# Designing an antibody against a GIY-YIG domain protein

The surface covered by this antibody Fv was a short strand and the neighboring helices of a GIY-YIG domain-containing protein from Pseudomonadota. It offered exposed backbone, a hydrophobic patch and several charged side chains.

Target sequence: MSKAASSWFVYMLECKGSRIYTGITVDVEARYAKHCSGQGAAFTRMHKPVRVVAVMPCADRSEASKAEAQLKKLLRPAKLLWAAEWPWVGP

Starting antibody: VH: QVQLQESGPGLVKPSQTLSLTCSFSGFSLSDPGVVVGWIRQPSGKGLEWLAHIDSEDDKYYNPSLKSRLTISKDTSKNQVSLKITSVTAADTAVYFCAHLRKKGIGRDYWGQGTLVTVSS VL: DIQMTQSTSSLSASVGDRVTITCRASQSIGFALNWYQQKPGKAVKLLIYYTLILQSGVPSRFSGSGSGTDYTLTISSLQQEDFATYFCQQHKSDTFTFGQGTKLEIK

Modelled complex:
């Protein structure tokens, strides 16, 4: 039985006030639920999540972390352009 | 550790078929999103993508060369092969094989390259 | 097919200069763009992948930017070892096309 090639993802949330949160995880649904319950991050406790807008698969945690760091530096218009390339359709 | 190594004939006469083999380790062509491809570089010139094959056995060829190219794989041997028919001096180049990632994000890996000279 | 154009084939600069190298795609490729460096007689070296991400071991003076169709590789303060040819390459489509290359020469 072969293992999945990717186990890490970079994701973006739209949050209250039109804010964008960027993070990484192995399980987008579980991580989103944690944000929604207030157990995710200080940012998403202050700016409640509205939806998952983008999910990009990464080869491993190191690649996900590198991508997260670069995406956080983008201004909002560029973040939205990136999100449009990686729409999340959900479960 | 991902490694790729090209092997080829070194010298090929015009009109013959050039055969190249890429032997690799550290990954399987059965892994999702994995692509192995061939790129060449004539001396003093740019990089030209030739072909690639993915884990689903889908094959893609440079349209300008498609009629002369055949790519194939042997997953059990961890090998990908390329044939170029009817070679001319224009096919003299360094030939690279590379592990590329088609979807998502991840680094690629390249072999060291092997020189093929087409000469009478 | 997606064509990649590097409109400048050769560019002269001095050590310490800020250098920009541009690449244009014939259609939108999003962020699916890599930058490679090649020095004479040397193997091709991946510098930046996915438009933005520095490969391990690549100095922080290199950066990438762009999206859609227009992309830039920037070297913030040129060093002697940076004189090389730079290629962009798209990985959006089923073809992996390269730009023609931009040769960076010492002034």
């Amino acid at each position: 039985m072969s293992k999945a090639a990717s186990s890490w993802f970079v994701y973006m949330l739209e949050c209250k006030g039109s804010r964008i949160y960027t993070g990484i995880t192995v399980d987008v649904e579980a991580r989103y639920a944690k944000h929604c319950s207030g157990q995710g991050a200080a940012f998403t406790r202050m700016h409640k999540p509205v939806r998952v807008v983008a999910v990009m698969p990464c080869a491993d945690r190191s690649e996900a972390s590198k991508a997260e760091a670069q995406l956080k530096k983008l201004l909002r218009p560029a973040k939205l352009l990136w999100a449009a390339e990686w729409p999340w359709v959900g479960p | 550790q991902v490694q790729l190594q090209e092997s080829g004939p070194g010298l090929v006469k015009p009109s013959q078929t050039l055969s190249l083999t890429c032997s690799f380790s550290g990954f399987s062509l059965s892994d999702p999103g994995v692509v192995v491809g061939w790129i060449r570089q004539p001396s003093g010139k740019g990089l030209e993508w030739l072909a690639h094959i993915d884990s689903e056995d889908d094959k893609y060829y440079n349209p300008s060369l498609k009629s002369r190219l055949t790519i194939s794989k042997d997953t059990s041997k961890n090998q990908v092969s390329l044939k170029i028919t009817s070679v001319t001096a224009a096919d003299t180049a360094v030939y690279f094989c590379a592990h590329l990632r088609k979807k998502g994000i991840g680094r690629d890996y390249w072999g060291q390259g092997t020189l093929v000279t087409v000469s009478s | 097919d997606i064509q990649m154009t590097q409109s400048t084939s050769s560019l002269s600069a001095s050590v310490g200069d800020r250098v920009t190298i541009t690449c244009r795609a014939s259609q939108s490729i999003g962020f699916a763009l890599n930058w490679y460096q090649q020095k004479p007689g040397k193997a091709v070296k991946l510098l930046i992948y996915y438009t933005l991400i520095l490969q391990s071991g690549v100095p922080s003076r290199f950066s990438g930017s762009g999206s859609g169709t227009d992309y830039t590789l920037t070297i913030s303060s040129l060093q002697q070892e940076d004189f090389a040819t730079y290629f962009c390459q798209q990985h959006k489509s089923d073809t992996f096309t390269f730009g023609q290359g931009t040769k960076l020469e010492i002034k």

All structures and binding effects described here were computed, not measured. Numbering runs sequentially along each chain, rather than by an antibody scheme. Antibody residues are labelled heavy or light, and unlabelled residues belong to the target.

At the start, heavy I105 in CDR-H3 lay against M56, C58 and A67, with backbone hydrogen bonds to P57 and A59. The light chain covered the helices, from E63 to E85. Each mutant was built on the running best, initially this design.

1. I'd call light F31L + light Y49Q neutral for predicted binding, and neither was kept. In CDR-L1, phenylalanine had touched W82, while leucine also reached L81 and E85. The framework glutamine lost tyrosine's hydrogen bond to E63, and CDR-L2 contacts shifted. Gains and losses may have cancelled.

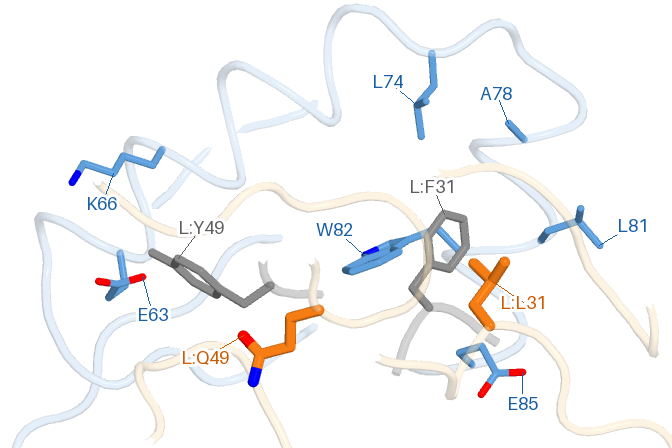
Light F31L + light Y49Q near E63, L81, W82 and E85, with old side chains gray, new ones orange and target residues blue. These views use one predicted model apiece and draw its polar contacts as dashes; the text follows the consensus of the predictions, so the two can differ.

2. Heavy R107Y + light S56D seemed to diminish predicted affinity sharply. The arginine had formed a salt bridge with E63, despite sitting near the positive K66, and the serine had hydrogen-bonded to K66. Losing the salt bridge may have hurt, but the mutant could not be placed reliably on the target.

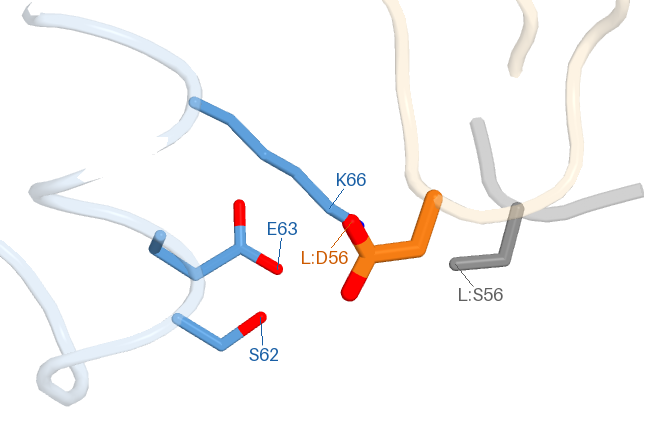
Light S56D, laid onto the earlier pose beside S62, E63 and K66.

3. The heavy G104M variant looked like a worse binder than the running best in the prediction. This CDR-H3 glycine had only grazed P57 and W86. No dependable pose emerged, though a long side chain might have crowded the loop.

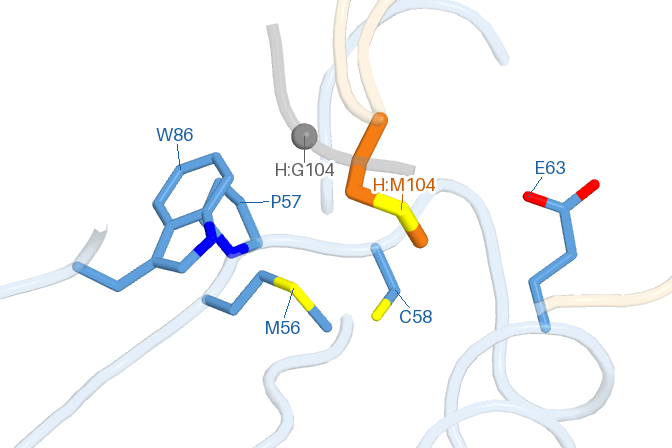
Heavy G104M with M56, P57 and W86.

4. With light S28R + light F31L, the complex was predicted to form far less readily. The serine had brushed E85 and the phenylalanine had met W82, but the new contacts were uncertain. The same leucine was tolerated in mutant 1, which casts suspicion on the arginine or the combination.

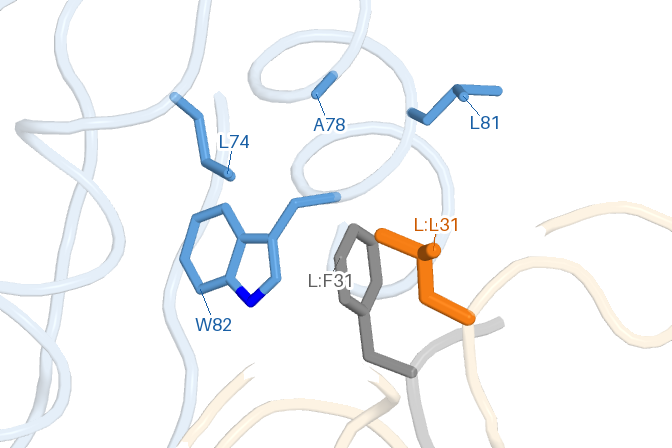
Light F31L with L74, A78, L81 and W82.

5. I'd call light Y49L a predicted loser for binding. Leucine cannot reproduce tyrosine's hydrogen bond to E63, and its placement was unresolved. Mutant 1 lost that bond too without a net penalty, so glutamine's polarity or its partner substitution may have compensated there.

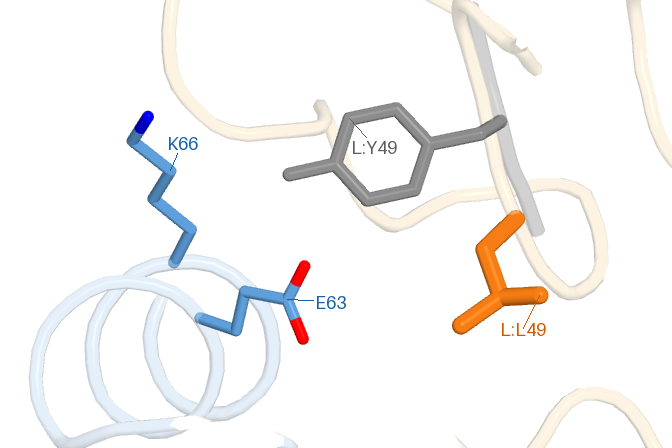
Light Y49L beside E63 and K66.

6. Heavy G104A + heavy I105F seemed to leave modelled affinity intact, and the pair was not carried forward. Alanine skimmed P57 and W86 as glycine had. Phenylalanine retained isoleucine's contacts and backbone bonds and also touched E63, while light S56 lost its bond to K66. The site apparently had room for a ring.

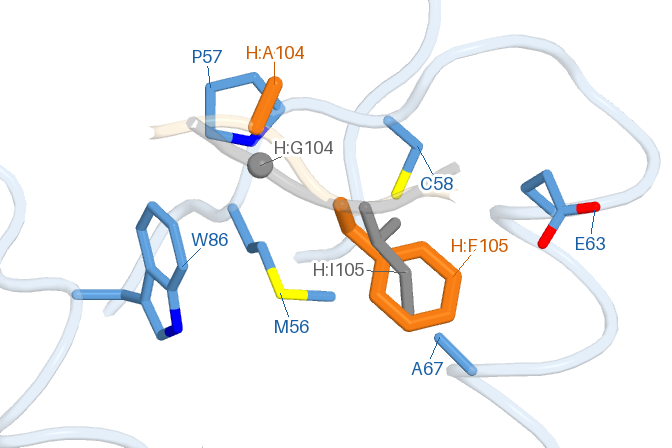
Heavy G104A + heavy I105F with M56, P57, C58, E63 and A67.

7. The heavy D31I + heavy R101I variant looked neither better nor worse than the running best in computed binding. Heavy position 31 made no lasting contact with either side chain. Heavy position 101 let go of A59, while light F31 picked up L74, suggesting that the arginine's contact was dispensable here.

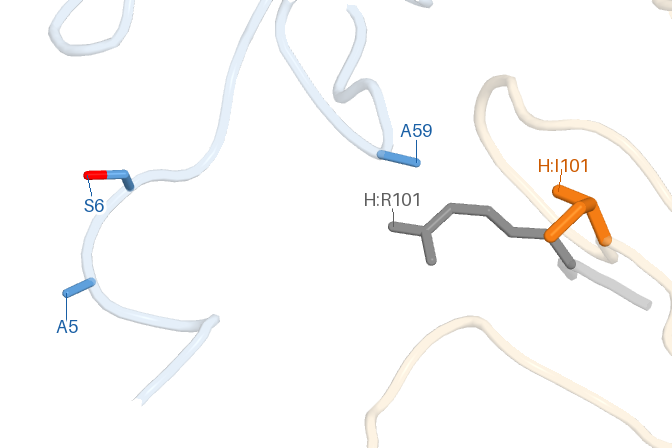
Heavy R101I with A5, S6 and A59.

8. With heavy I105V + light F31L, the complex was expected to form much less readily. Both substitutions shrank hydrophobic side chains, one facing M56, C58 and A67, the other W82. Looser packing is plausible, although there was no trustworthy structure to show it.

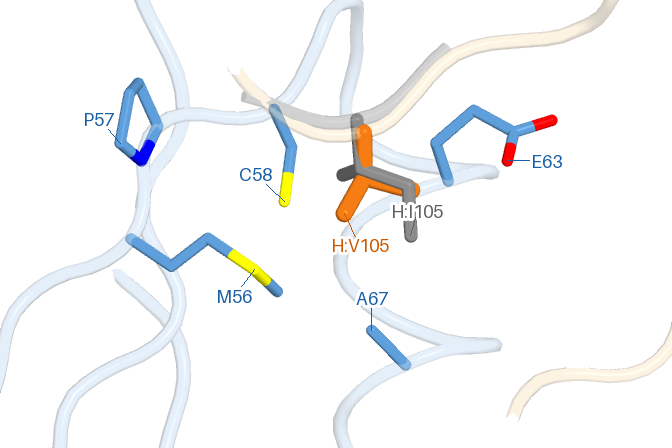
Heavy I105V with M56, C58 and A67.

9. I'd call heavy I105F + light F31S a loser for predicted binding, by a wide margin. Its binding geometry stayed uncertain. Since mutant 6 had accommodated heavy F105, the likelier culprit was the small, polar serine replacing a ring against W82, though it was never tested alone.

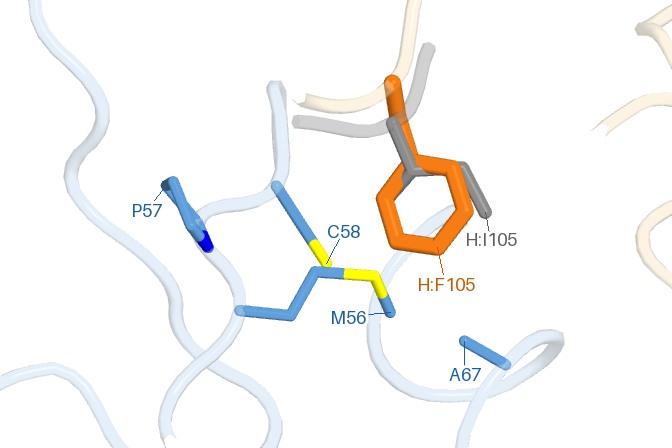
Heavy I105F with M56, P57, C58 and A67.

10. Heavy R101F + light I53Y seemed to diminish computed affinity. The arginine had touched A59, and the CDR-L2 isoleucine had nestled against K66, A67 and Q70. Tyrosine may have been too bulky for that helix face, but without a reliable pose neither substitution could be singled out.

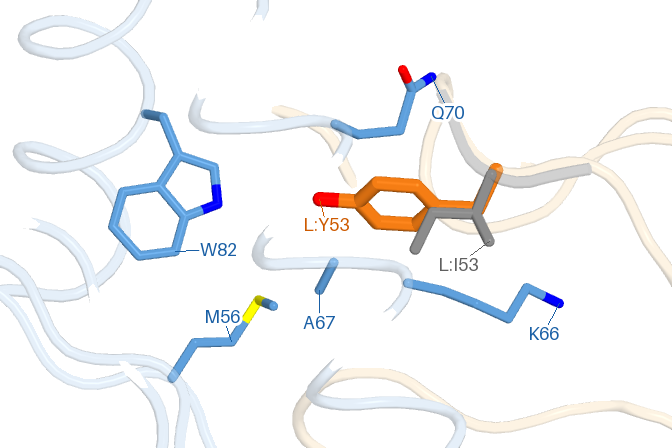
Light I53Y with K66, A67 and Q70.

11. The light F31I + light I53M variant looked like a weaker predicted binder than the running best. The side chains that had faced W82 and the helix around A67 stayed hydrophobic, yet no convincing complex emerged. Shape probably mattered as well as greasiness.

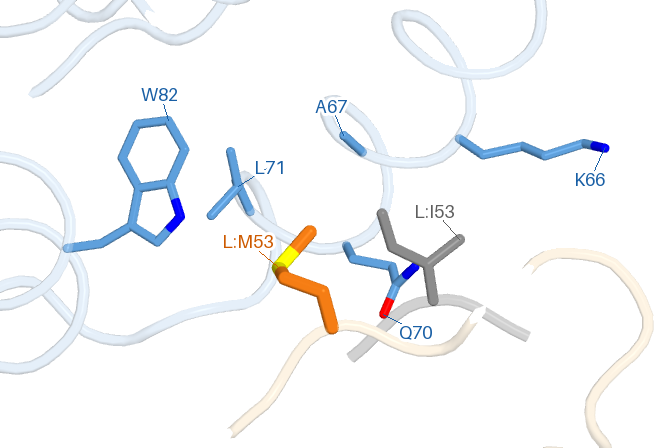
Light I53M with K66, A67, Q70 and L71.

12. With heavy P32W + heavy Y60S, the complex was predicted to form more readily, and this became the running best. In CDR-H1, proline had scarcely reached A5, whereas tryptophan spread across A4, A5, S6, P57 and C58. Heavy E56 gained contact with K3, while heavy R101 lost A59 and heavy I105 lost its bond to P57. Heavy position 60 had no stable contact before or after, so the broad ring is the likelier explanation, though it was not isolated.

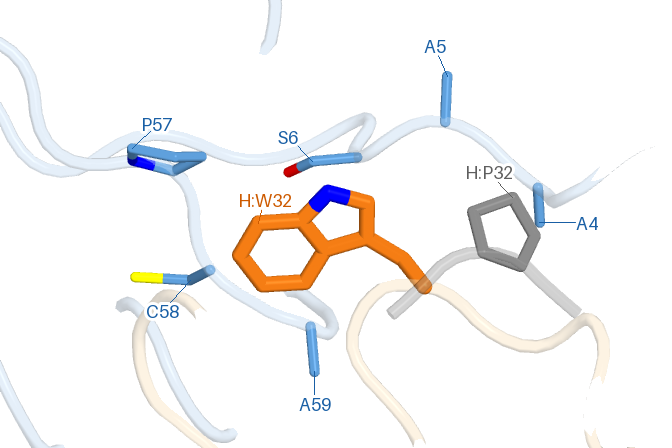
Heavy P32W with A4, A5, S6, P57 and C58, the old binder laid onto the new pose.

13. I'd call light Q55D a big winner for predicted binding, and it joined the running best. Neither side chain at this CDR-L2 position steadily touched the target. Elsewhere, heavy R101 regained A59, and heavy I105 recovered its P57 bond and reached W86. Heavy W32 gave up A5 and S6, and heavy E56 left K3. Aspartate may have helped position nearby loops, but direct contacts do not explain the gain.

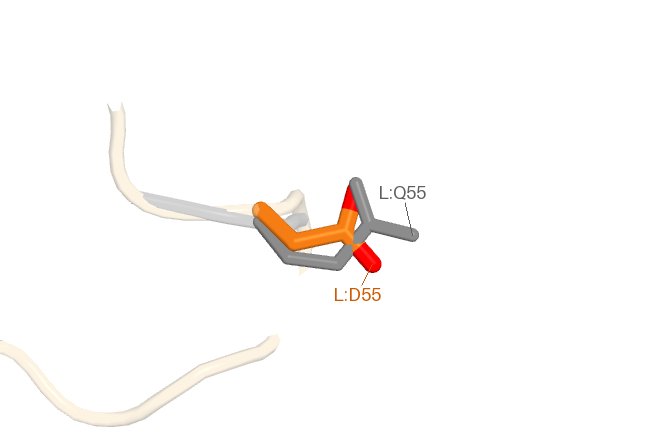
Light Q55D, with no target residue close enough to draw.

14. Heavy R107L + light I53A seemed to cut predicted affinity severely. By then the arginine made a backbone hydrogen bond with E63, and the isoleucine rested against K66 and A67. The mutant's pose was unreliable, but alanine may have left a gap, and removing the arginine may have added to the cost.

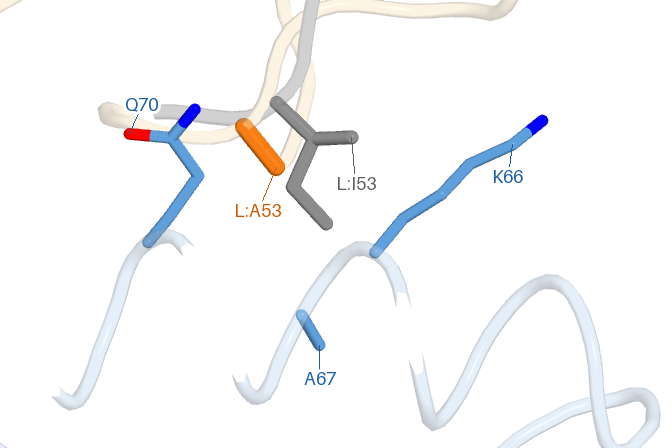
Light I53A, laid onto the earlier pose beside K66, A67 and Q70.

15. The heavy I105L + light Y50W variant looked like a far worse binder than the running best in the model. Leucine kept the backbone bonds and M56 contact, trading W86 for C58, E63 and A67. Tryptophan added A67 and L71 but lost tyrosine's hydrogen bonds to W82 and W86, and heavy R101 slipped off A59. The extra packing perhaps could not replace those polar links.

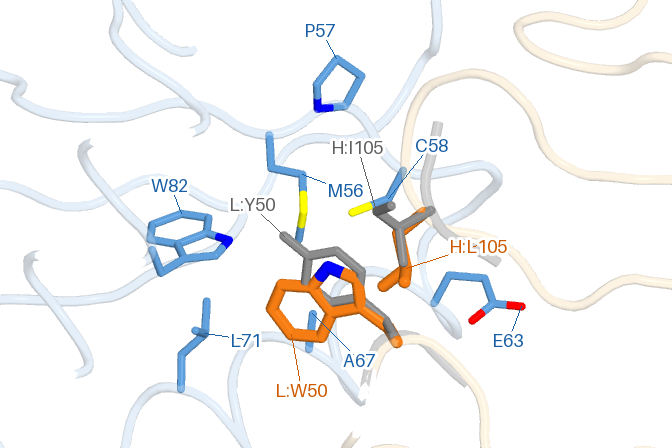
Heavy I105L + light Y50W with M56, C58, A67, L71 and W82.

The best design overall was mutant 13, carrying heavy P32W + heavy Y60S + light Q55D. It was predicted to bind far better than the start, with a confidently modelled interface.

Final antibody: VH: QVQLQESGPGLVKPSQTLSLTCSFSGFSLSDWGVVVGWIRQPSGKGLEWLAHIDSEDDKSYNPSLKSRLTISKDTSKNQVSLKITSVTAADTAVYFCAHLRKKGIGRDYWGQGTLVTVSS VL: DIQMTQSTSSLSASVGDRVTITCRASQSIGFALNWYQQKPGKAVKLLIYYTLILDSGVPSRFSGSGSGTDYTLTISSLQQEDFATYFCQQHKSDTFTFGQGTKLEIK

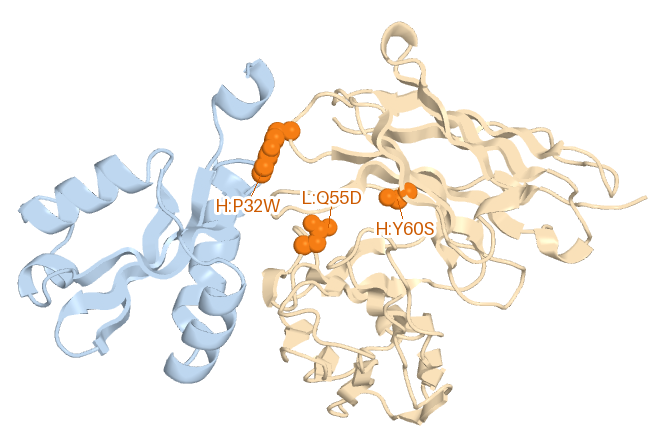
The final complex, with the target pale blue, the binder pale orange and side chains that differ from the start as orange spheres.

For this target, the predictions favor a hydrophobic residue at heavy 105 against M56, with its backbone bonded to P57 and A59. Isoleucine served, and phenylalanine was tolerated in one pairing. Across the helices, they favor light F31 against W82, light I53 against K66 and A67, and hydrogen-bonding tyrosines at light 49 for E63 and light 50 for W82 and W86. Heavy R107, light S56 and light K92 supplied polar links to E63, K66 and E85, respectively. The gains came with a large aromatic at heavy 32 near P57, introduced alongside heavy S60, and an aspartate at light 55, outside the contact surface.

The predictions discourage methionine at heavy 104 and leucine at light 49. On the less certain evidence of paired substitutions, they also argue against removing heavy R107, reshaping light I53, or placing valine at heavy 105, serine at light 31 or tryptophan at light 50.